Target, a DUF4286 domain-containing protein from Flavobacteriales: MKYGQIFSYRLEFNSKEEYMEKWVKPYAEPIAKVSGLISKVWMSNHEDLYSSFYLWETKEDLDNFMNSPIVAELAQLPFVKDLNIVSIPVVNEASEITRGI

Starting binder, an antibody Fv with heavy and light variable domains: VH: QVQLVQSGAEVKKPGASVKVSCRASGYTSDRFAASWVRQAPGQGLEWMGWIIPVDGFTDYSQKLQGRVTMTTDTSTNTVYMELRTLQSDDTAVYYCARPEVSDGDELDVDLMDVWGQGTTVTVSS VL: DVVMTQSPLSLPVTLGQPASISCRSSQSLLSLLGKYYLNWFQQGPGQSPRRLIYKASNRASGVPDRFSGSGSGTDFTLKISRVEAEDVGVYYCMQDVKARLTFGGGTKVEIK

Predicted complex (target, then binder):
């Protein structure tokens, strides 16, 4: 069963350039290699709203990621605050209609 | 058990520099941020800055900006703090501190769970 | 930077009696998730600091339940319900609402 996952957080950054340098550049390629990750969408207004959406092949893949060194590292970064994570099963039939899967 | 082991005591003259090392032992992760905190004799704790070992990114307290440099050697799981242009009021115990990840714990990690033993730096003429 | 102010600076206490330490921040420590980014540390004589409380009211692992934290906004309190001899030392509050961390000036607890 596919799972959706939403990370919401605050980043202590002053610009889009800092976001790309300190957040995207160090983590995008390692995350892209995680087993069972179908896609990740990075979302930000580069002010006070930051979020990421992950689509997973299985709950097990999601759980393995949650226990991974990557998540442990992200959680301890001094500029990452208010990290909140919600994981929800995908409604396959509806999501296929809208090309979400 | 996770331990942070710091380099030994130093005696310096005003105008010199000091470089203190902090090595994690008994702990396998070398990716966590490290903070440096100092304490002058009879005084409180003063945060100096942090470094992220993987990327080398740093931020320093406003008071010490320009005089402090933090670096890392990820191959030996060691971080360094260098303080330049030493004055007598830099006499202090210098601590490193790092997070510790607990099983099943919150994702909001405390940056200062594990502390080193401290390194005494004495600046005297 | 966020300024942290503690009171009292020195707190002589009687064994078995309660103790209370105050910490005030120059700005709100409230998160978007409704948590307070306020920590308490304890430093015994000749020792490195150790974390007692995180997020204003949560005890760190291994911390006795006689320690409790409370507060909101800019005003926070650490309480010891019954002081024991091992509680002697200096207590510091610290904010981590910002990436640049700051400590309070400390409160020395000693047995009178």
């Amino acid at each position: 069963m596919k799972y959706g996952q939403i990370f919401s957080y605050r980043l202590e950054f002053n610009s889009k350039e800092e976001y790309m340098e300190k957040w995207v550049k160090p983590y995008a390629e390692p995350i892209a290699k995680v087993s069972g990750l179908i896609s990740k969408v990075w979302m930000s207004n580069h002010e006070d709203l930051y979020s990421s959406f992950y689509l997973w092949e299985t709950k097990e893949d999601l759980d393995n990621f949650m226990n991974s060194p990557i998540v442990a590292e992200l959680a301890q970064l001094p500029f990452v605050k208010d990290l909140n994570i919600v994981s929800i099963p995908v409604v396959n039939e509806a999501s296929e209609i809208t090309r979400g899967i | 058990q996770v331990q942070l082991v710091q380099s030994g005591a130093e005696v310096k003259k005003p105008g010199a520099s000091v470089k203190v090392s902090c090595r994690a032992s008994g702990y396998t992760s070398d990716r966590f941020a490290a903070s440096w905190v100092r304490q002058a004799p009879g005084q409180g704790l003063e945060w100096m800055g942090w470094i992220i070992p993987v990327d080398g990114f740093t931020d320093y307290s406003q008071k010490l900006q320009g005089r402090v440099t933090m670096t890392t050697d990820t191959s030996t799981n060691t971080v360094y703090m260098e303080l330049r242009t030493l004055q007598s009021d830099d006499t202090a115990v210098y601590y490193c501190a790092r997070p510790e990840v607990s099983d099943g714990d919150e994702l909001d990690v405390d940056l200062m769970d594990v502390w080193g033993q401290g390194t005494t730096v004495t600046v005297s003429s | 930077d966020v300024v942290m102010t503690q009171s009292p600076l020195s707190l002589p206490v009687t064994l078995g009696q309660p103790a209370s330490i105050s910490c005030r921040s120059s700005q709100s420590l409230l998160s978007l998730l409704g948590k307070y980014y306020l920590n308490w540390f304890q430093q015994g004589p000749g020792q490195s600091p150790r974390r007692l409380i995180y997020k204003a009211s949560n005890r760190a692992s291994g911390v006795p339940d006689r320690f409790s934290g409370s507060g909101s906004g800019t005003d926070f309190t650490l309480k010891i319900s019954r002081v024991e001899a091992e509680d002697v030392g200096v207590y510091y509050c610290m904010q981590d609402v910002k990436a640049r961390l700051t400590f309070g000036g400390g409160t020395k607890v000693e047995i009178k």

The site centres on a target loop carrying Leu77, Pro78, Phe79, Lys81 and Asp82. The antibody's heavy chain covers the loop's hydrophobic part and the helical residues Ala72, Glu73, Ala75 and Gln76, reaching out to Lys22, Pro26 and Ile85. The light chain meets a more polar patch around Arg10, Lys81 and Asp82.

All structures and all gains or losses in binding here are computed, not measured. Numbering runs sequentially along each chain. Binder residues are marked heavy or light, and unmarked residues are the target's. Each design is compared with the template, the best sequence so far, which stays in place unless a design beats it.

## Design 1

Q: Does the heavy I52T variant show enhanced predicted affinity over the starting template?

A: No, comparable. Heavy Ile52, in CDR-H2, rests against Leu77, Pro78 and Phe79. The smaller threonine, also branched, keeps Leu77 and Pro78 but lets go of Phe79, which appears to cost little. The template keeps isoleucine.

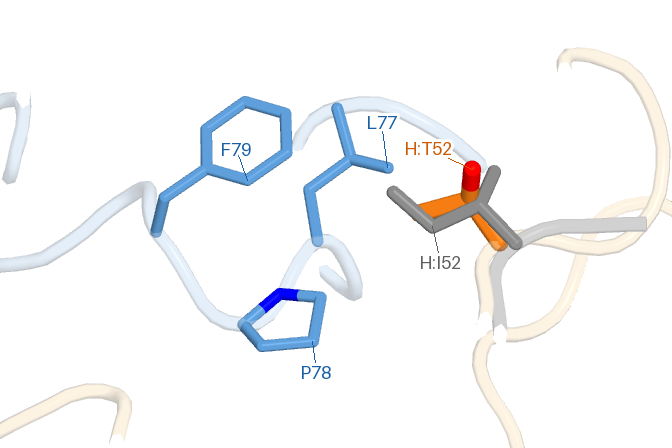
Heavy I52T beside target Leu77, Pro78 and Phe79, with the old side chain gray, the new one orange and the target's residues blue. Only one of the repeated predictions is pictured each time, with dashes for its possible hydrogen bonds; the discussion ignores those that don't recur across predictions.

## Design 2

Q: What is the computed verdict on heavy D55N: a help, a hindrance, or neither?

A: A hindrance. Heavy Asp55, in CDR-H2, lies against Pro26. Asparagine has nearly the same shape without the charge, yet the complex cannot be modelled reliably, so the contacts offer no explanation.

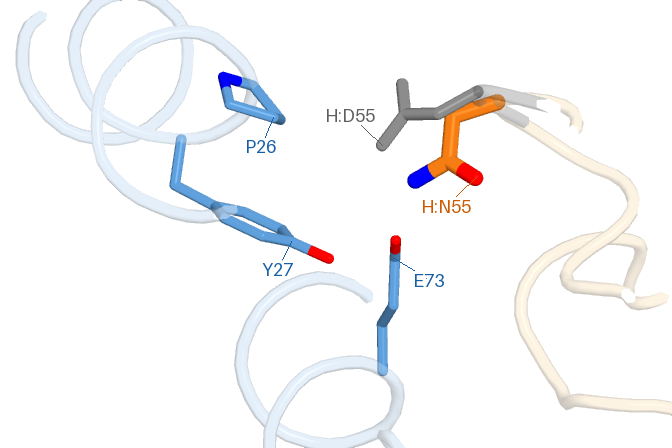
Heavy D55N with target Pro26, Tyr27 and Glu73.

## Design 3

Q: Do heavy R31S, heavy A33Y and light V97Q enhance predicted binding?

A: Yes, they enhance it. In CDR-H1, heavy Ser31 gives up the arginine's salt bridge to Glu73. Heavy Tyr33 loses the alanine's backbone hydrogen bond to Gln76, though heavy Phe32 gains one, and it stays against Pro78, a good partner for an aromatic ring. In CDR-L3, light Gln97 keeps valine's backbone bond to Arg10 and adds a side-chain hydrogen bond.

The credit cannot be divided, and all three swaps enter the template. Heavy Asp55 now sits near the like-charged Glu73.

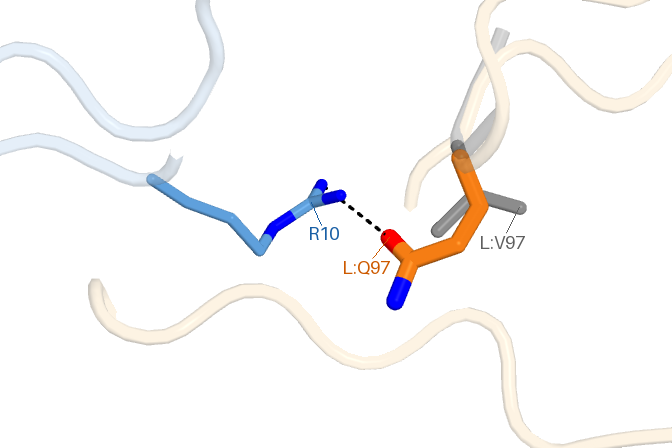
Light V97Q with target Arg10.

## Design 4

Q: Would light Y37G be expected to mature affinity?

A: No, it severely erodes predicted affinity. Light Tyr37, in CDR-L1, leans on Lys81 and hydrogen-bonds to both the backbone and side chain of Asp82. Glycine can supply none of this, which probably explains why no dependable binding arrangement emerges.

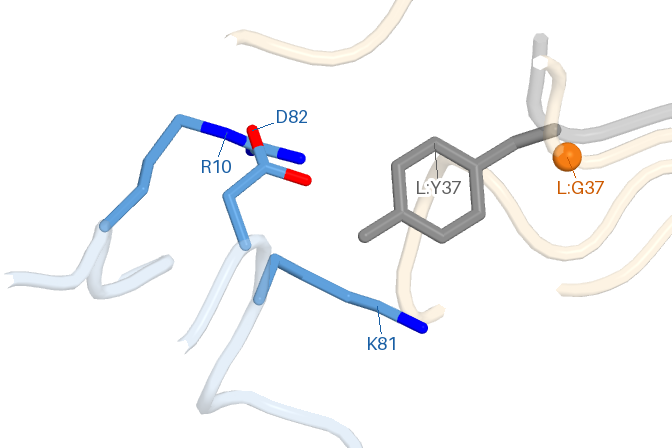
Light Y37G with target Arg10, Lys81 and Asp82.

## Design 5

Q: Does a variant with heavy D55T, heavy F57S and light Y37F show enhanced predicted affinity?

A: No, greatly diminished, and its placement on the target is uncertain. Threonine removes the charge near Glu73, but serine strips away the CDR-H2 ring that covers Lys22 and Pro26. Light Phe37 lacks the hydroxyl needed to bond with Asp82. Either loss could matter, and none of the swaps is isolated.

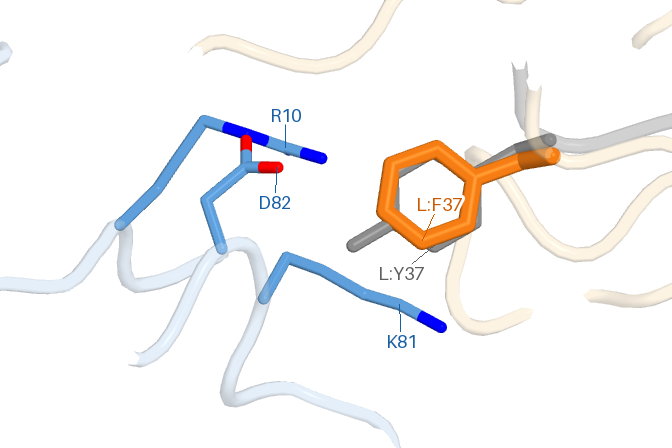
Light Y37F with target Arg10, Lys81 and Asp82.

## Design 6

Q: Are heavy I52T, heavy L111V and light Y37K a predicted help, a hindrance, or neither?

A: A hindrance. Heavy Thr52 preserves the contacts with Leu77 and Pro78. In CDR-H3, heavy Val111 falls short of Gln76 and Pro78, which leucine reaches. Light Lys37 might seem a natural partner for Asp82, but only grazes it, and the tyrosine's hydrogen bonds vanish. The latter two swaps are the likelier causes.

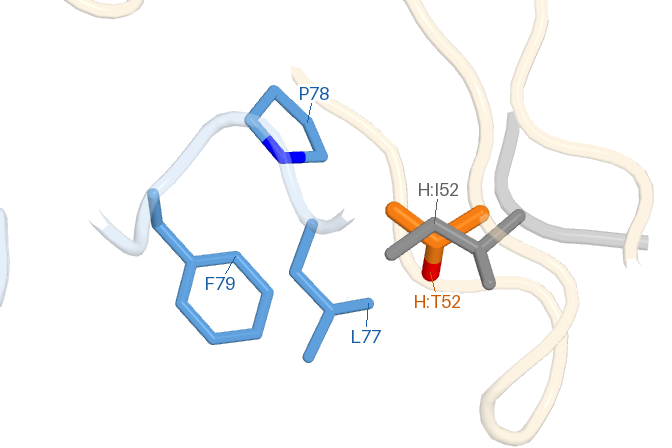
Heavy I52T with target Leu77, Pro78 and Phe79.

## Design 7

Q: Does heavy F32Y enhance modelled binding to the target?

A: No, it sharply reduces it. Heavy Phe32, in CDR-H1, lies along the helix at Ala72, Glu73 and Gln76. Tyrosine adds only a hydroxyl, but the model no longer settles on a convincing complex, leaving the cause unclear.

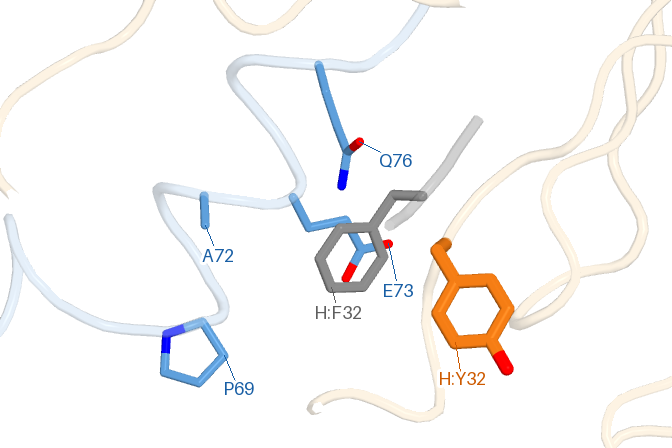
Heavy F32Y with target Pro69, Ala72, Glu73 and Gln76.

## Design 8

Q: Would heavy I52N, heavy P99N and light K98R count as affinity-maturing in the model?

A: No, they erode predicted affinity. Heavy Asn52 loses Pro78 and only brushes Leu77 and Glu73. In CDR-H3, heavy Asn99 trades proline's packing on Gln76 for a hydrogen bond. In CDR-L3, light Arg98, like the lysine, touches Glu12 but holds a positive charge near Arg10. New polar contacts, including a salt bridge from light Asp96 to Lys81, apparently fail to repay the lost packing.

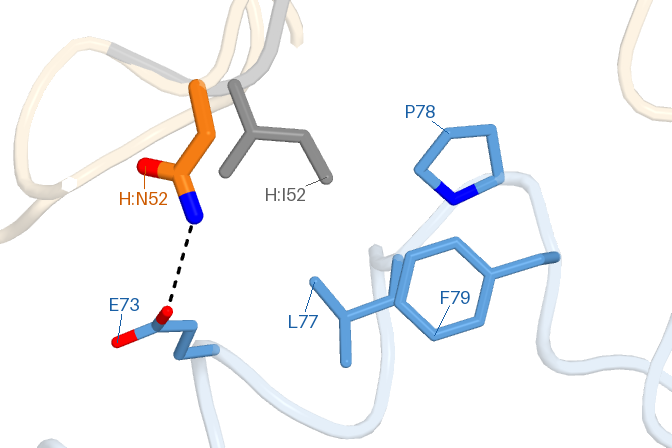
Heavy I52N with target Glu73, Leu77, Pro78 and Phe79.

## Design 9

Q: Does a variant with heavy D55E, F57Y and L111N show enhanced predicted affinity?

A: No, greatly diminished. Glutamate retains the negative charge near Glu73, tyrosine adds a hydroxyl to the ring on Lys22 and Pro26, and asparagine puts a polar group where leucine meets Pro78. Each could be unwelcome, but without a trustworthy structure the blame cannot be placed.

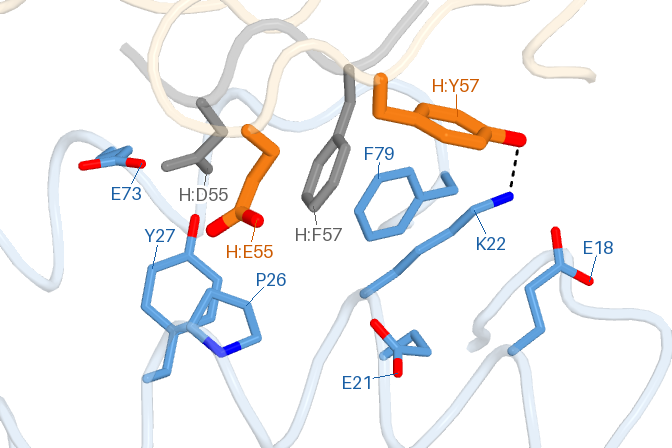
Heavy F57Y and D55E with target Glu18, Glu21, Lys22, Pro26, Tyr27, Glu73 and Phe79.

## Design 10

Q: What is the computed verdict on heavy D55H: a help, a hindrance, or neither?

A: A help. Where aspartate faces Glu73 with a like charge, histidine hydrogen-bonds to it and lays its ring against Pro26. Asparagine, also uncharged, fares poorly on the earlier template, so the benefit probably involves this pairing of ring and hydrogen bond as well as charge relief. Heavy His55 joins the template.

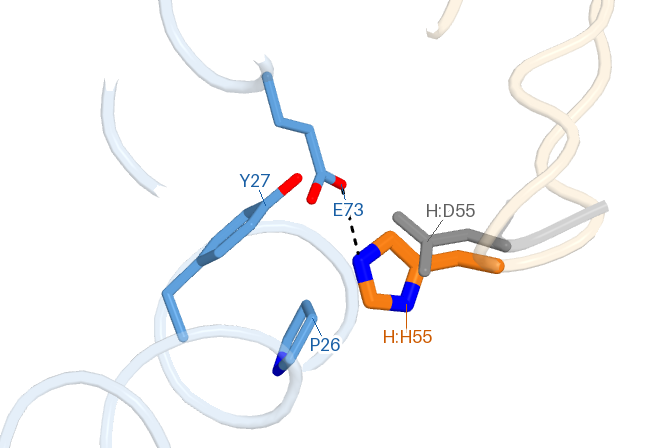
Heavy D55H with target Pro26, Tyr27 and Glu73.

## Design 11

Q: Do heavy F32Y, F57L and L111Y enhance predicted binding?

A: No, they reduce it. This time heavy Tyr32 has a modelled place on the helix, reaching Pro69 but losing the backbone bond to Gln76. Heavy Tyr111 keeps leucine's contacts and adds a hydrogen bond to the Leu77 backbone. Heavy Leu57, however, hardly reaches Lys22 and abandons Pro26 and Phe79. That lost aromatic cover is a plausible cause, as is F32Y, which is unfavorable alone.

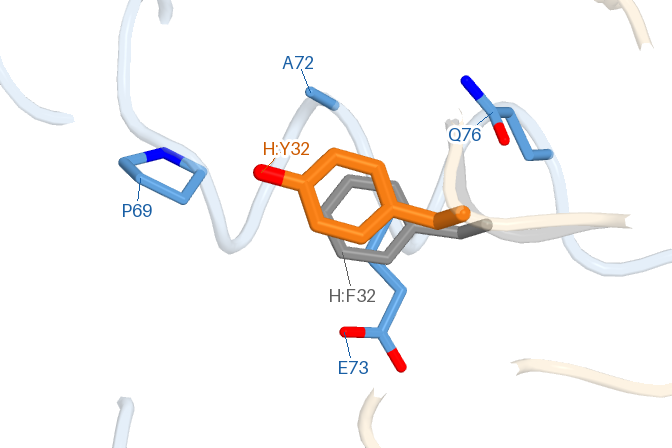
Heavy F32Y with target Pro69, Ala72, Glu73 and Gln76.

## Design 12

Q: Would heavy L107V, light S31Q and light A99R be expected to mature affinity?

A: No, predicted affinity erodes badly. Shortening heavy Leu107, in CDR-H3, gives up its hydrophobic packing on Met66 and Ile85. Light Gln31, in CDR-L1, touches Asp82 more fully than serine does. Light Arg99, in CDR-L3, gains contacts with Glu12 and a salt bridge to Glu18, but loses alanine's contact with Pro78 and approaches the positive Lys22. Lost packing and repulsion may outweigh the additions.

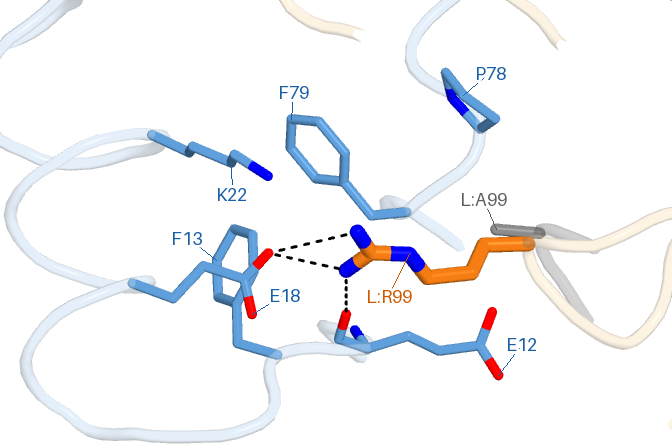
Light A99R with target Glu12, Phe13, Glu18, Lys22, Pro78 and Phe79.

## Design 13

Q: Does a variant with heavy I52T, light D96E and light K98Q show enhanced predicted affinity?

A: Yes, enhanced. Heavy Thr52 holds Leu77 and Pro78, and light Glu96, in CDR-L3, keeps the aspartate's backbone bond to Lys81. Light Gln98 loosens the contact with Glu12 but removes the positive charge beside Arg10, a plausible but unisolated source of the gain.

Nearby, heavy Phe32 loses its helix contacts, while heavy Pro53 settles onto Glu73 and Gln76 and heavy Tyr33 gains a backbone bond to Gln76. All three swaps pass into the template.

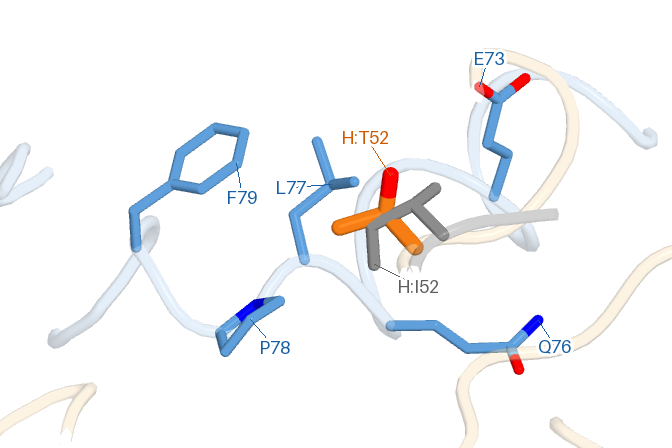
Heavy I52T with target Glu73, Gln76, Leu77, Pro78 and Phe79.

## Design 14

Q: Are heavy V54Q, heavy P99Y and light A99F a predicted help, a hindrance, or neither?

A: A major hindrance. Heavy Val54, in CDR-H2, rests on Glu73, heavy Pro99 on Gln76, and light Ala99 on Pro78. Every replacement is larger, so crowding is a reasonable guess, though the modelled complex is too uncertain to confirm it.

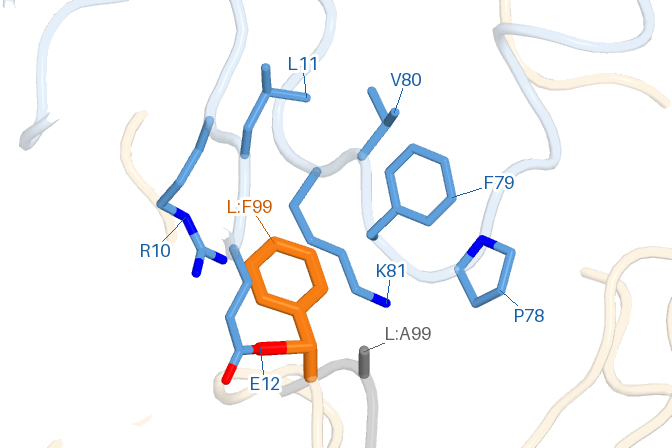
Light A99F with target Arg10, Leu11, Glu12, Pro78, Phe79, Val80 and Lys81.

## Design 15

Q: Does light L101P enhance modelled binding?

A: No, predicted binding is essentially unaltered. Neither residue makes lasting contact with the target from this position. Neighbouring light Ala99 shifts its packing from Pro78 to Glu12, and light Tyr37 loses its bond to the Asp82 backbone, at no evident net cost. The template keeps leucine.

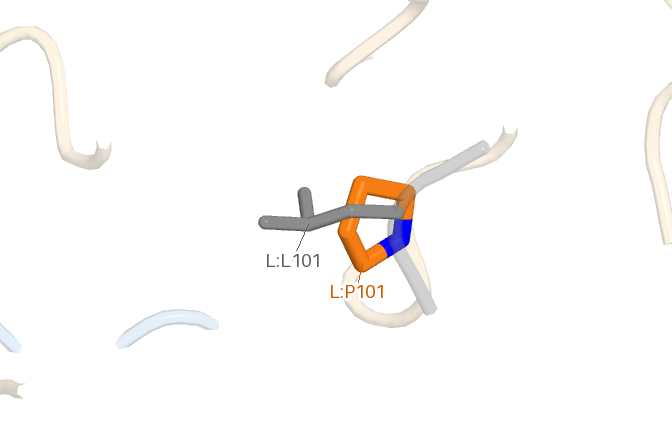
Light L101P, with no target residue close enough to draw.

## Design 16

Q: Would heavy L111V alone be expected to mature affinity?

A: No, it erodes predicted affinity. Valine is hydrophobic like leucine but a carbon shorter, and it loses Gln76 and Pro78. Reach therefore seems to matter here, which may also account for part of the loss in design 6.

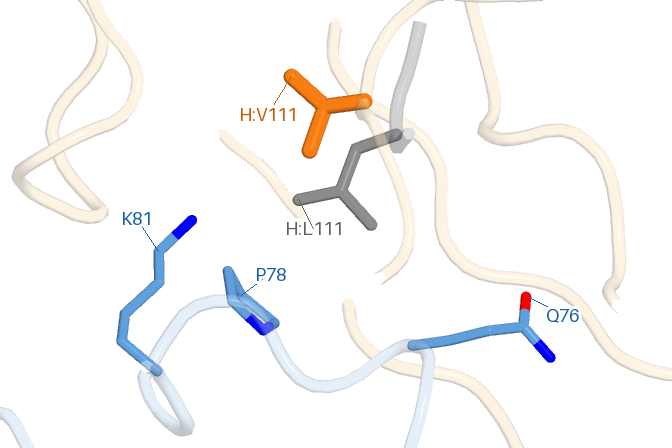
Heavy L111V with target Gln76, Pro78 and Lys81.

## Design 17

Q: Does the heavy E106D variant show enhanced predicted affinity over the template?

A: No, comparable. This CDR-H3 position has no persistent contact with the target before or after, and the swap preserves its charge. Glutamate stays.

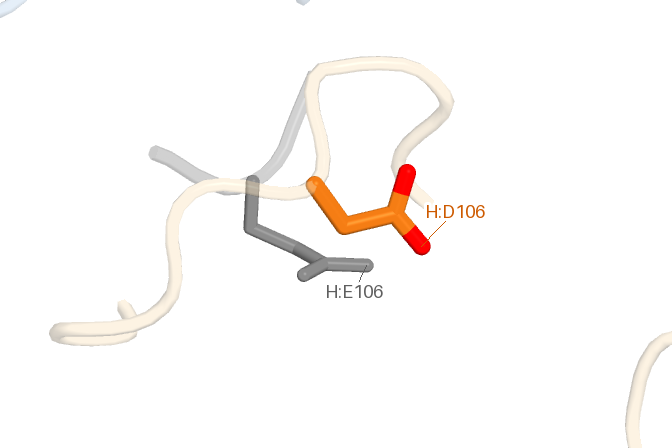
Heavy E106D, with no target residue near enough to show.

## Design 18

Q: What is the computed verdict on heavy P99N, heavy V109M and light S31H: help, hindrance, or neither?

A: A major hindrance, with no reliable structure to inspect. In CDR-H3, asparagine replaces the rigid proline on Gln76, and a long methionine replaces the compact valine on Ala75. Histidine adds bulk beside Asp82. A disturbed fit against the helix is possible, but no single swap can be blamed.

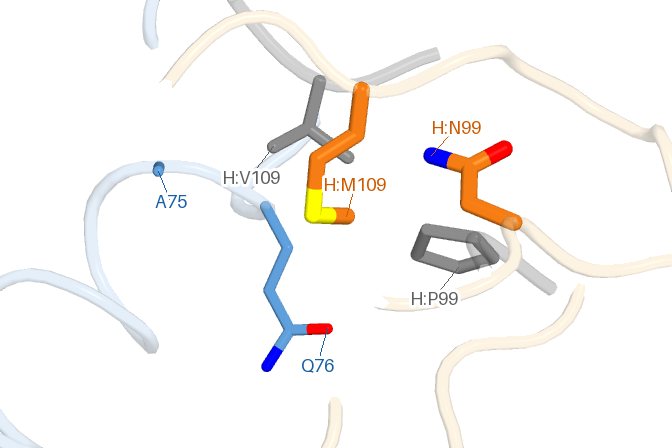
Heavy V109M and P99N with target Ala75 and Gln76.

## The resulting antibody

The best overall is design 13: VH: QVQLVQSGAEVKKPGASVKVSCRASGYTSDSFYASWVRQAPGQGLEWMGWITPVHGFTDYSQKLQGRVTMTTDTSTNTVYMELRTLQSDDTAVYYCARPEVSDGDELDVDLMDVWGQGTTVTVSS VL: DVVMTQSPLSLPVTLGQPASISCRSSQSLLSLLGKYYLNWFQQGPGQSPRRLIYKASNRASGVPDRFSGSGSGTDFTLKISRVEAEDVGVYYCMQEQQARLTFGGGTKVEIK

It carries heavy R31S, A33Y, I52T and D55H with light D96E, V97Q and K98Q. Its interface is modelled with confidence, and its predicted binding is far better than the starting antibody's.

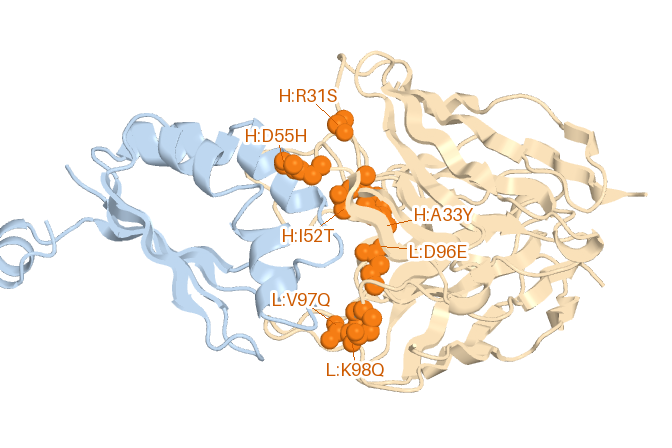
The final complex, with the target pale blue, the binder pale orange and side chains that differ from the start as orange spheres.

## What this target wants

The predictions favor close packing around Gln76 and the Leu77 to Phe79 stretch. Heavy Tyr33, Trp50 and Phe57 supply aromatic surfaces, heavy 52 accepts a branched isoleucine or threonine, and heavy 111 needs leucine's reach. The best design also keeps compact residues at heavy Pro53, Val54, Pro99 and Val109 and light Ala99, with heavy Leu107 extending to Ile85.

At the polar edges, the models prefer histidine at heavy 55, between Pro26 and Glu73, and tyrosine at light 37 for hydrogen bonding to Asp82. Neutral glutamines at light 97 and 98 appear to suit the area around Arg10, although both arrive with other swaps.

The predictions argue against removing light Tyr37, shortening heavy Leu111, or placing tyrosine at heavy 32 or asparagine at heavy 55. More tentatively, they discourage losing the ring at heavy 57, enlarging the compact residues and leaving like charges near Glu73 or Arg10. Here, an added hydrogen bond or salt bridge often fails to rescue a design that gives up packing.